Our target is a Cro/C1-type HTH DNA-binding domain-containing protein from Bacillales.

Here is the target sequence: MVIRIKLKEILSNKGISQKELKKMIDKKYYNGEDKFRTATISEIYNNQRKSINKNHLEMIYNTLELKSMDELIEVIEE

And here is the starting nanobody, numbered sequentially along its chain: QVQLQESGGGLVQPGGSLRLSCAASGFTFSYYPMYWVRQAPEKGLEWVSTIFARTGLDYYKDSVKGRFTVSRDNAKNTLYLQMNSLKPEDAAQYYCAADKFSGASSFDYRGQGTQVTVSS

Predicted starting complex, target first:
Amino acid sequence: MVIRIKLKEILSNKGISQKELKKMIDKKYYNGEDKFRTATISEIYNNQRKSINKNHLEMIYNTLELKSMDELIEVIEE
Amino acid sequence: QVQLQESGGGLVQPGGSLRLSCAASGFTFSYYPMYWVRQAPEKGLEWVSTIFARTGLDYYKDSVKGRFTVSRDNAKNTLYLQMNSLKPEDAAQYYCAADKFSGASSFDYRGQGTQVTVSS
Repeated sequence: MVIRIKLKEILSNKGISQKELKKMIDKKYYNGEDKFRTATISEIYNNQRKSINKNHLEMIYNTLELKSMDELIEVIEE
Repeated sequence: QVQLQESGGGLVQPGGSLRLSCAASGFTFSYYPMYWVRQAPEKGLEWVSTIFARTGLDYYKDSVKGRFTVSRDNAKNTLYLQMNSLKPEDAAQYYCAADKFSGASSFDYRGQGTQVTVSS
């Protein structure tokens, strides 16, 4: 089994881009300053790394006001 | 069960203003982020603005930032979009949408839309 982050599907379903998500995170957590890294969003969006920062998932979850972590994380059986 | 009804569209000159409204029913309006999206002829649905429920924070597509203002009135179950300095590129059918359902596209829960036309 593999753990996968569903950020691509979430953004597609909401019609927002990675750039727009970054601006939303910056507004919520950093007073609108350009501080959240674009690369962090891209790596999560594409599931590029074997590890992921729990704080980053929490920030995405809270920024988008998701209702369940199941919206953000899935388990895939091979 | 979820019902959304947009109104307030019309014909305006470039530089003009319109205020769109979205009446909501069939769900607890105050719990859910609300979206404005639009569709021009020969184009897909385009995100315009979001207002979040818990934070009240508002966000805008870059091309409308500074010209459009989204707001909500939870007592009236109504979402608003104030559109100022309208441009021909803003002409579209405008829809409101609710982010109510996990795993479903927010765009699947929208009203019939209201037409905005910008012409001299």

Every structure I describe, and every gain, loss or lack of change, is a computational estimate rather than a measurement.

We begin with A53R, in the binder's CDR2, where the alanine's backbone hydrogen-bonds to E65 in a target loop. Predicted affinity falls sharply. The variant cannot be placed reliably on the target, and we keep the starting design. Arginine near glutamate sounds attractive, but a backbone this close to the target may leave no room for a long side chain.

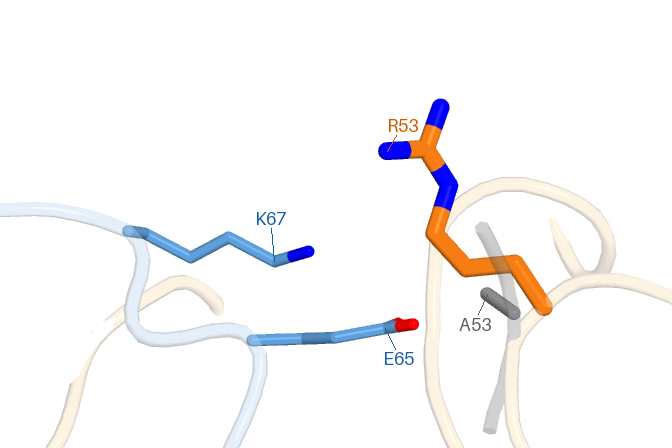
A53R is laid onto the earlier design's pose, with the old side chain in gray, the new one in orange, and target E65 and K67 in blue. These views use one predicted model apiece and draw its polar contacts as dashes; some don't hold up in repeat predictions, and the text doesn't count them.

Over in CDR3, S106G changes a serine that shares a backbone-to-backbone hydrogen bond with target N13. This mutation is predicted to be neutral. Glycine only grazes N13, and binder F107 loses contact with target G15, which suggests that these contacts add little here. The starting design stays.

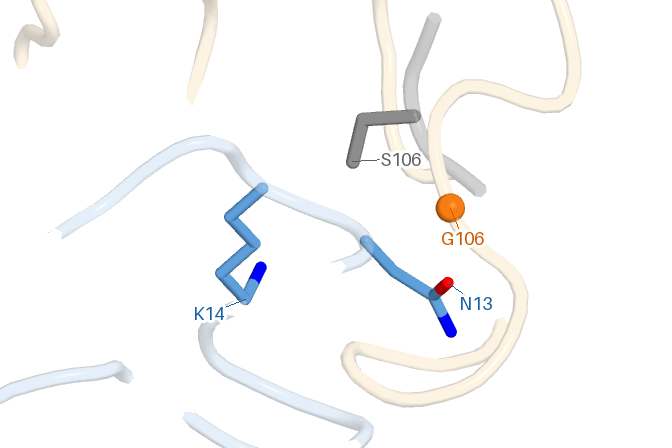
S106G is shown beside target N13 and K14.

Now take Y59D, in CDR2. The tyrosine lies against M24 and K27 on a target helix and hydrogen-bonds to the M24 backbone. The variant is a much poorer predicted binder, with no dependable bound structure. Aspartate could in principle pair with a lysine, but it probably cannot replace the ring's reach and packing surface.

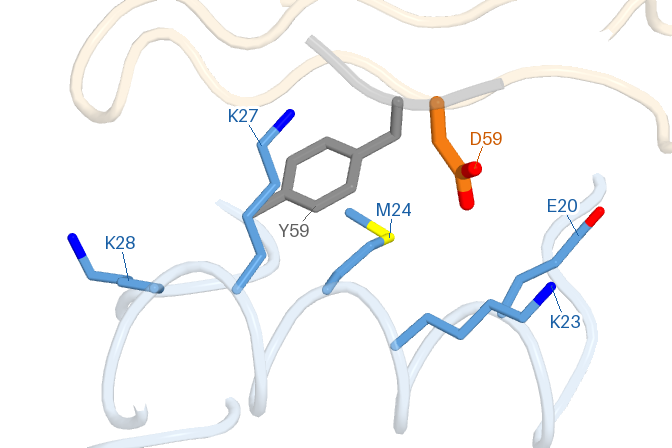
Here is Y59D with target E20, K23, M24, K27 and K28.

F52M, also in CDR2, replaces a ring that touches target M24, T63, L64 and E65. Predicted affinity rises, and this becomes the best design so far. Methionine keeps only L64 and E65, while binder W47 loses its packing with target M24 and binder Y59 its hydrogen bond there. Lost contacts hardly explain a gain, though a flexible chain may fit this spot more comfortably than a rigid ring.

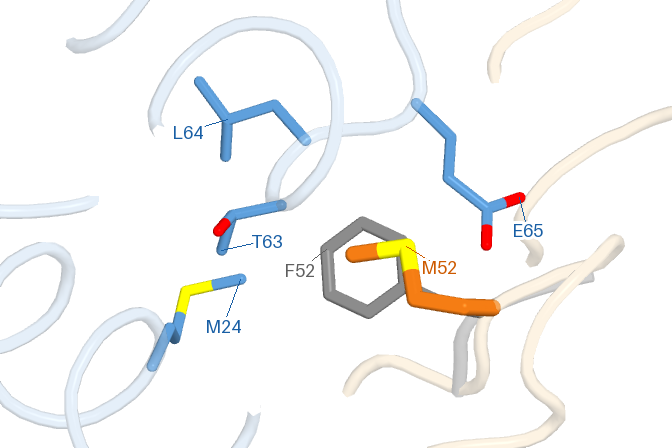
F52M appears among target M24, T63, L64 and E65.

At the same position, M52L exchanges that methionine, resting on target L64 and E65, for leucine. The modelled interaction gets far weaker, and no convincing binding arrangement emerges. All three residues seen here are hydrophobic, so I suspect shape matters: leucine and phenylalanine both branch at the gamma carbon, whereas methionine is unbranched. Methionine stays.

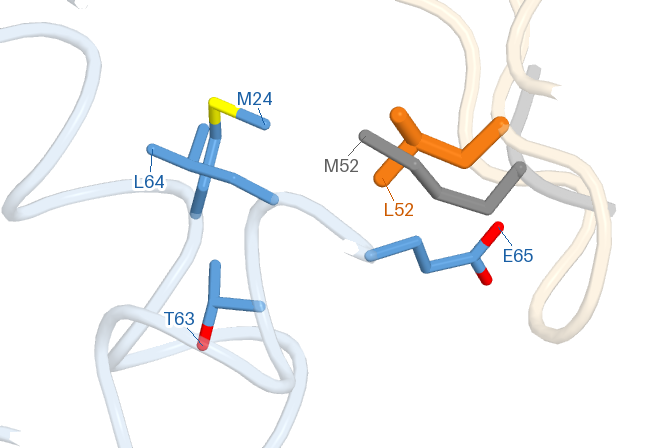
M52L is drawn with target M24, T63, L64 and E65.

We return to CDR3 for S106T. In the best design so far, this serine only brushes target N13 and K14. The mutation is predicted to be beneficial, and we carry it forward. Threonine hydrogen-bonds to the N13 backbone through both its own backbone and its side chain, although target K14 loses a hydrogen bond from binder Y35 and packing from binder F107. Threonine's branched side chain may steady the loop in a way that serine and glycine do not.

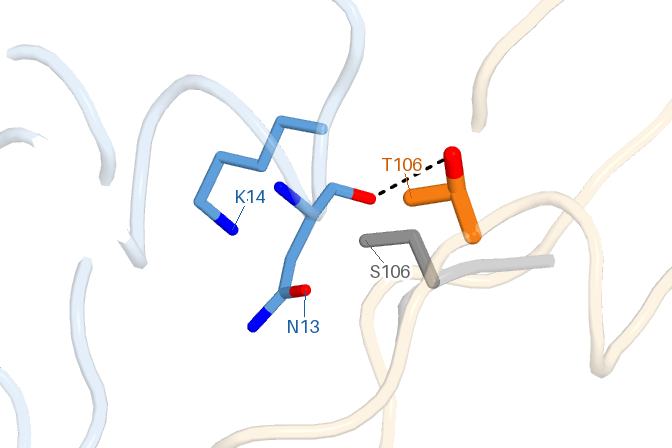
This view shows S106T with target N13 and K14.

In CDR1, Y32H alters a tyrosine that leans on target K67. Predicted affinity is much lower. Histidine still touches K67, but contacts shift elsewhere: binder Y31, for example, gains a backbone hydrogen bond to K67, while binder T106 loses its backbone pairing with target N13 and binder S102 its packing on target E71. The cost may lie in that wider rearrangement.

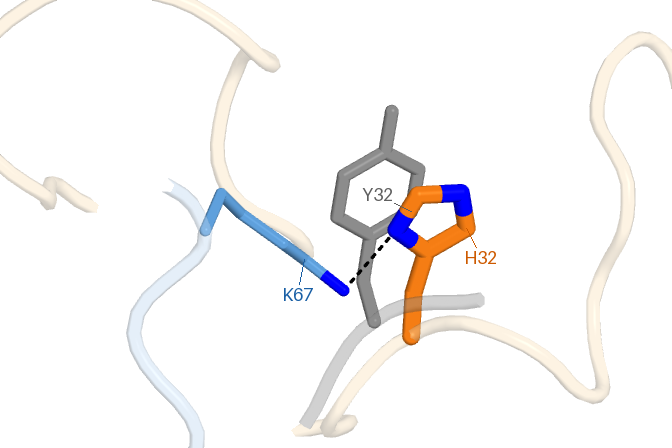
Y32H is shown next to target K67.

A53R comes up again, now on the F52M/S106T background, where the alanine's backbone still bonds to target E65. It is predicted to be strongly deleterious. Once more there is no trustworthy placement, consistent with local crowding that the two retained mutations do not relieve.

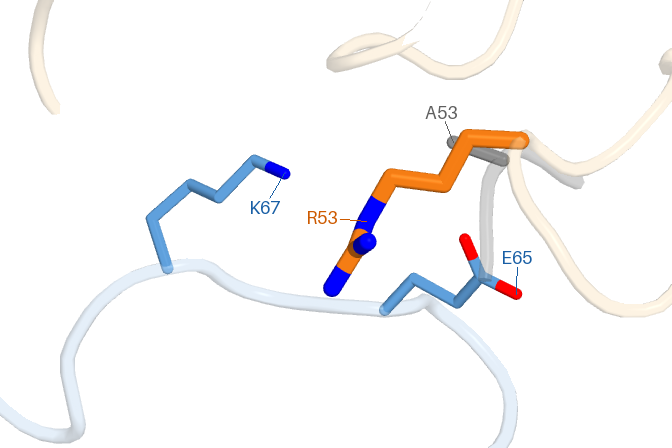
A53R appears with target E65 and K67.

What about P33S? This CDR1 proline makes only glancing contact with target L64 and E65. Predicted affinity falls. Serine just reaches E65, binder Y32 leaves target K67, and the hydrogen bonds to target N13 pass from binder T106 to the backbones of its neighbours A104 and S105. Proline's rigidity may help to position the surrounding loops.

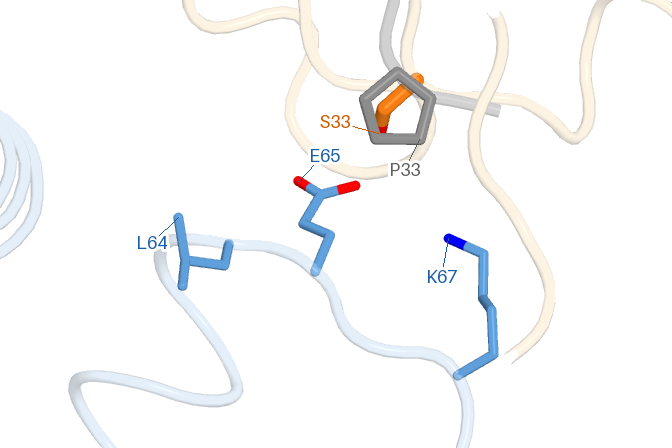
Here is P33S near target L64, E65 and K67.

R54G removes a CDR2 side chain from a residue that packs against target E65 and bonds to it through the backbone. The result is a far poorer predicted binder, whose position on the target is uncertain. Glycine could still make the backbone bond, so lost packing or a floppier loop is the likelier cause.

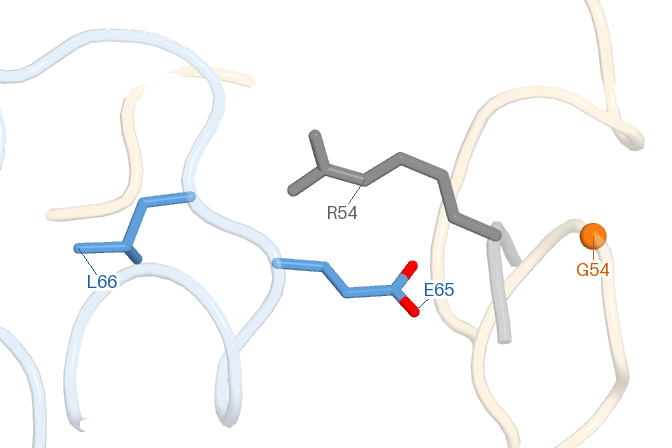
R54G is laid onto the earlier design's pose beside target E65 and L66.

Next door, T55K replaces a threonine that hydrogen-bonds to target E65 with both backbone and side chain. Predicted affinity falls steeply, and there is no reliable complex to inspect. Lysine offers a complementary charge, but it is probably too long to reproduce the short hydroxyl's bond.

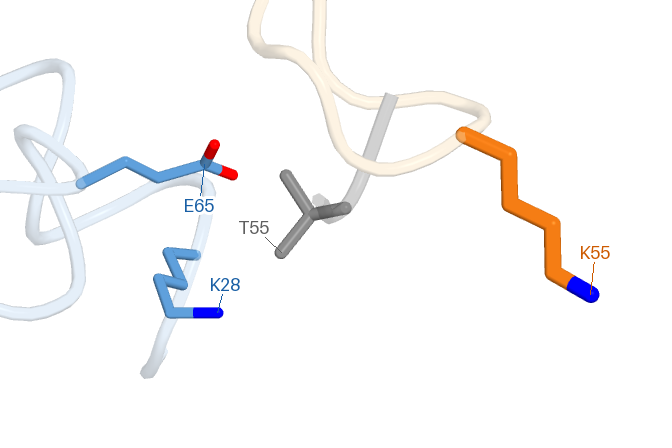
T55K is laid onto the earlier design's pose with target K28 and E65.

Further along CDR2, L57F changes a leucine that sits against target K28. The modelled interaction gets weaker. Phenylalanine reaches both K27 and K28 on the target, but the binder's framework residue W47 loses target I16. The larger ring may gain its local contact by nudging another part of the interface away.

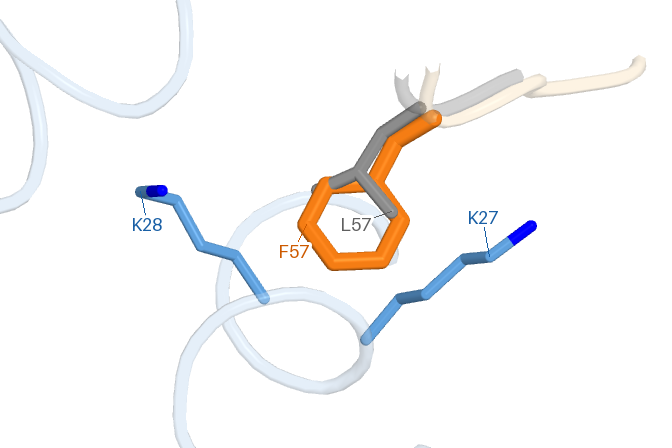
L57F appears alongside target K27 and K28.

Y35F takes the hydroxyl off a CDR1 tyrosine that rests on target K14. Predicted affinity is higher, making Y35F/F52M/S106T the best design so far. The ring keeps K14 and now also meets target I16. A plausible reading is that, without its polar tip, it settles more easily against that hydrophobic side chain.

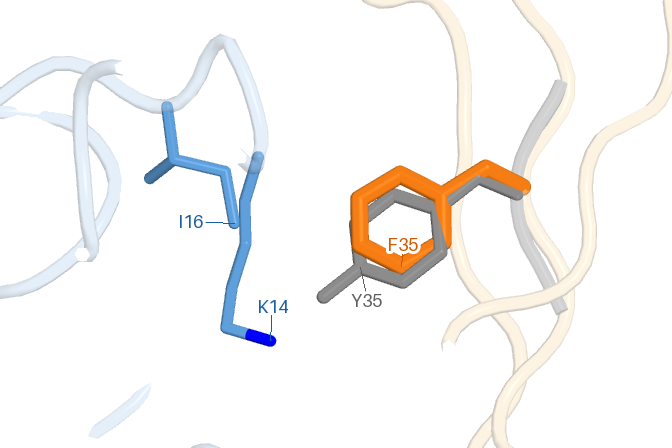
This view shows Y35F with target K14 and I16.

In CDR3, K100N replaces a lysine that scarcely contacts target K67. This variant is a poorer predicted binder. Asparagine skims target K14 and E71, while binder S102 loses both its hydrogen bond and its packing with E71. The lysine may contribute indirectly, by supporting the loop's shape or supplying positive charge near that glutamate.

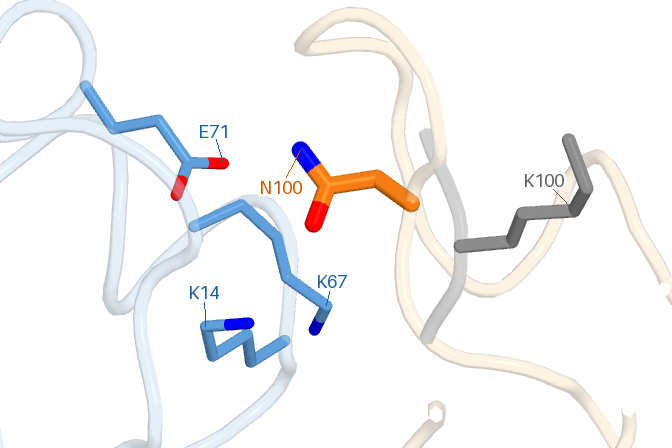
K100N is shown among target K14, K67 and E71.

A104Y puts a large ring on a CDR3 position that only grazes target N13. Predicted affinity is lower. Tyrosine makes no more of that contact than alanine does, and a salt bridge between binder K61 and target E20 disappears. The added bulk may shift the binder, though the local contacts offer no clear explanation.

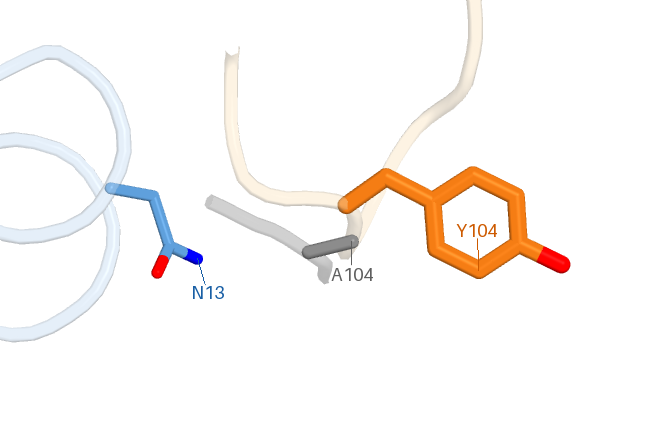
Here is A104Y beside target N13.

D99E lengthens, by one carbon, a CDR3 side chain that forms a salt bridge with target K14. The modelled interaction becomes much weaker. The bridge survives, but the new glutamate lies close to the negative charge of target E71. Binder S102 also loses its hydrogen bond to E71, and binder F35 loses target I16. The extra reach probably brings repulsion that aspartate avoids.

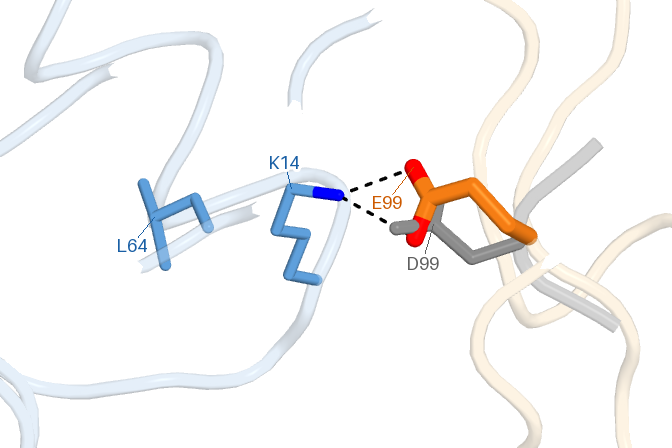
D99E is drawn with target K14 and L64.

K100F revisits the binder lysine at the fringe of target K67. The mutation is predicted to be highly deleterious. Phenylalanine finds no lasting partner on the target, although binder Y31 gains a backbone hydrogen bond to K67. As with asparagine, losing the positive charge may matter, and a hydrophobic ring with no partner could add to the cost.

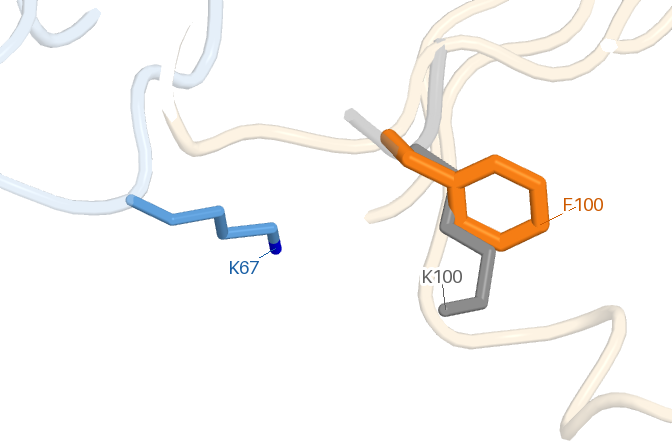
K100F appears with target K67.

Back in CDR2, T55R replaces the threonine whose backbone and hydroxyl both bond to target E65. The variant is a much poorer predicted binder, and how it would sit on the target is unclear. Arginine fares like lysine here, which suggests that a short hydrogen-bonding side chain suits this spot better than a long, positively charged one.

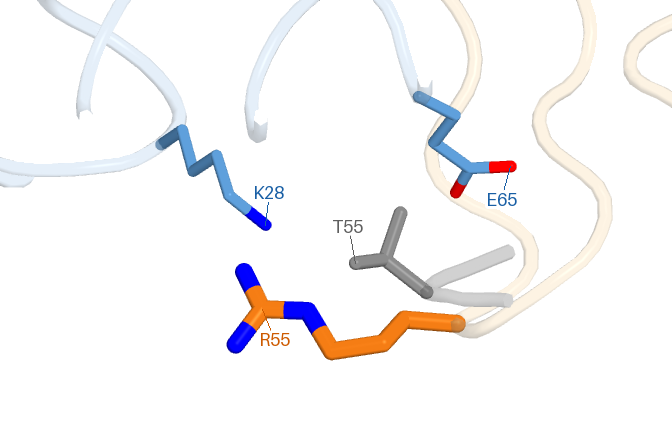
This view shows T55R with target K28 and E65.

S105Y changes a CDR3 serine in light contact with target N13. Predicted affinity is far lower. The tyrosine does pack against N13, so the contacts do not account for the loss; perhaps this loop accommodates bulk poorly.

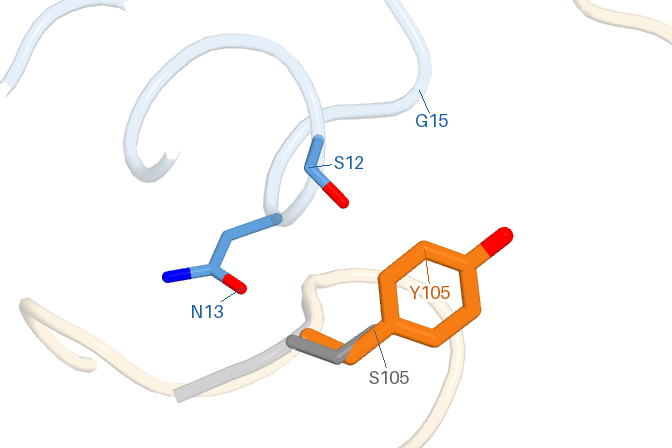
S105Y is shown near target S12, N13 and G15.

The best design overall is therefore Y35F/F52M/S106T. It is a far better predicted binder than the start, and its interface is modelled with moderate confidence.

Here is its sequence: QVQLQESGGGLVQPGGSLRLSCAASGFTFSYYPMFWVRQAPEKGLEWVSTIMARTGLDYYKDSVKGRFTVSRDNAKNTLYLQMNSLKPEDAAQYYCAADKFSGASTFDYRGQGTQVTVSS

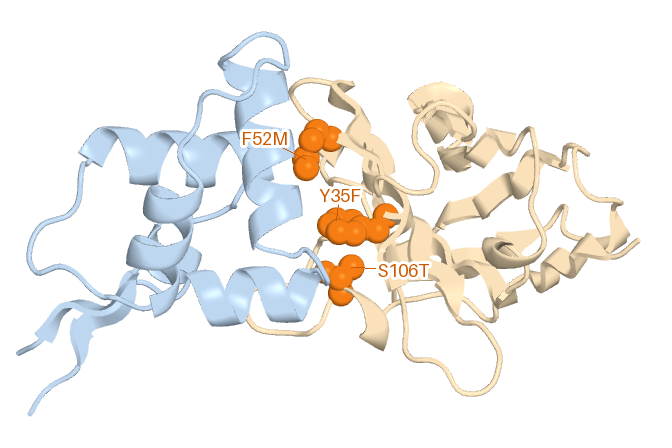
The whole final complex has the target in pale blue and the binder in pale orange, with side chains that differ from the start as orange spheres.

So what does this target want from a binder? Around target L64 and E65, the predictions favor a closely fitted CDR2: flexible methionine at 52, small alanine at 53, arginine at 54 and threonine at 55, with the backbones of those last three and the threonine hydroxyl all holding E65. Against target M24, K27 and K28, they favor keeping the binder's leucine at 57 and tyrosine at 59. Binder D58, K61 and D62 add modelled salt bridges nearby, though no variant tests them.

Around target N13, K14 and I16, the predictions favor a nonpolar ring at binder position 35, a short acid at 99 and a hydrogen-bonding threonine at 106. They also favor keeping binder Y32 against target K67, along with binder P33 and K100, which seem to matter despite little direct contact.

They argue against long positive side chains at binder positions 53 and 55, extra rings at 57, 100, 104 and 105, and negative charge reaching toward target E71. In these models, the gains come from modest changes in shape and polarity, yet even conservative swaps such as M52L and D99E can be very costly, so each has to be judged in its own surroundings.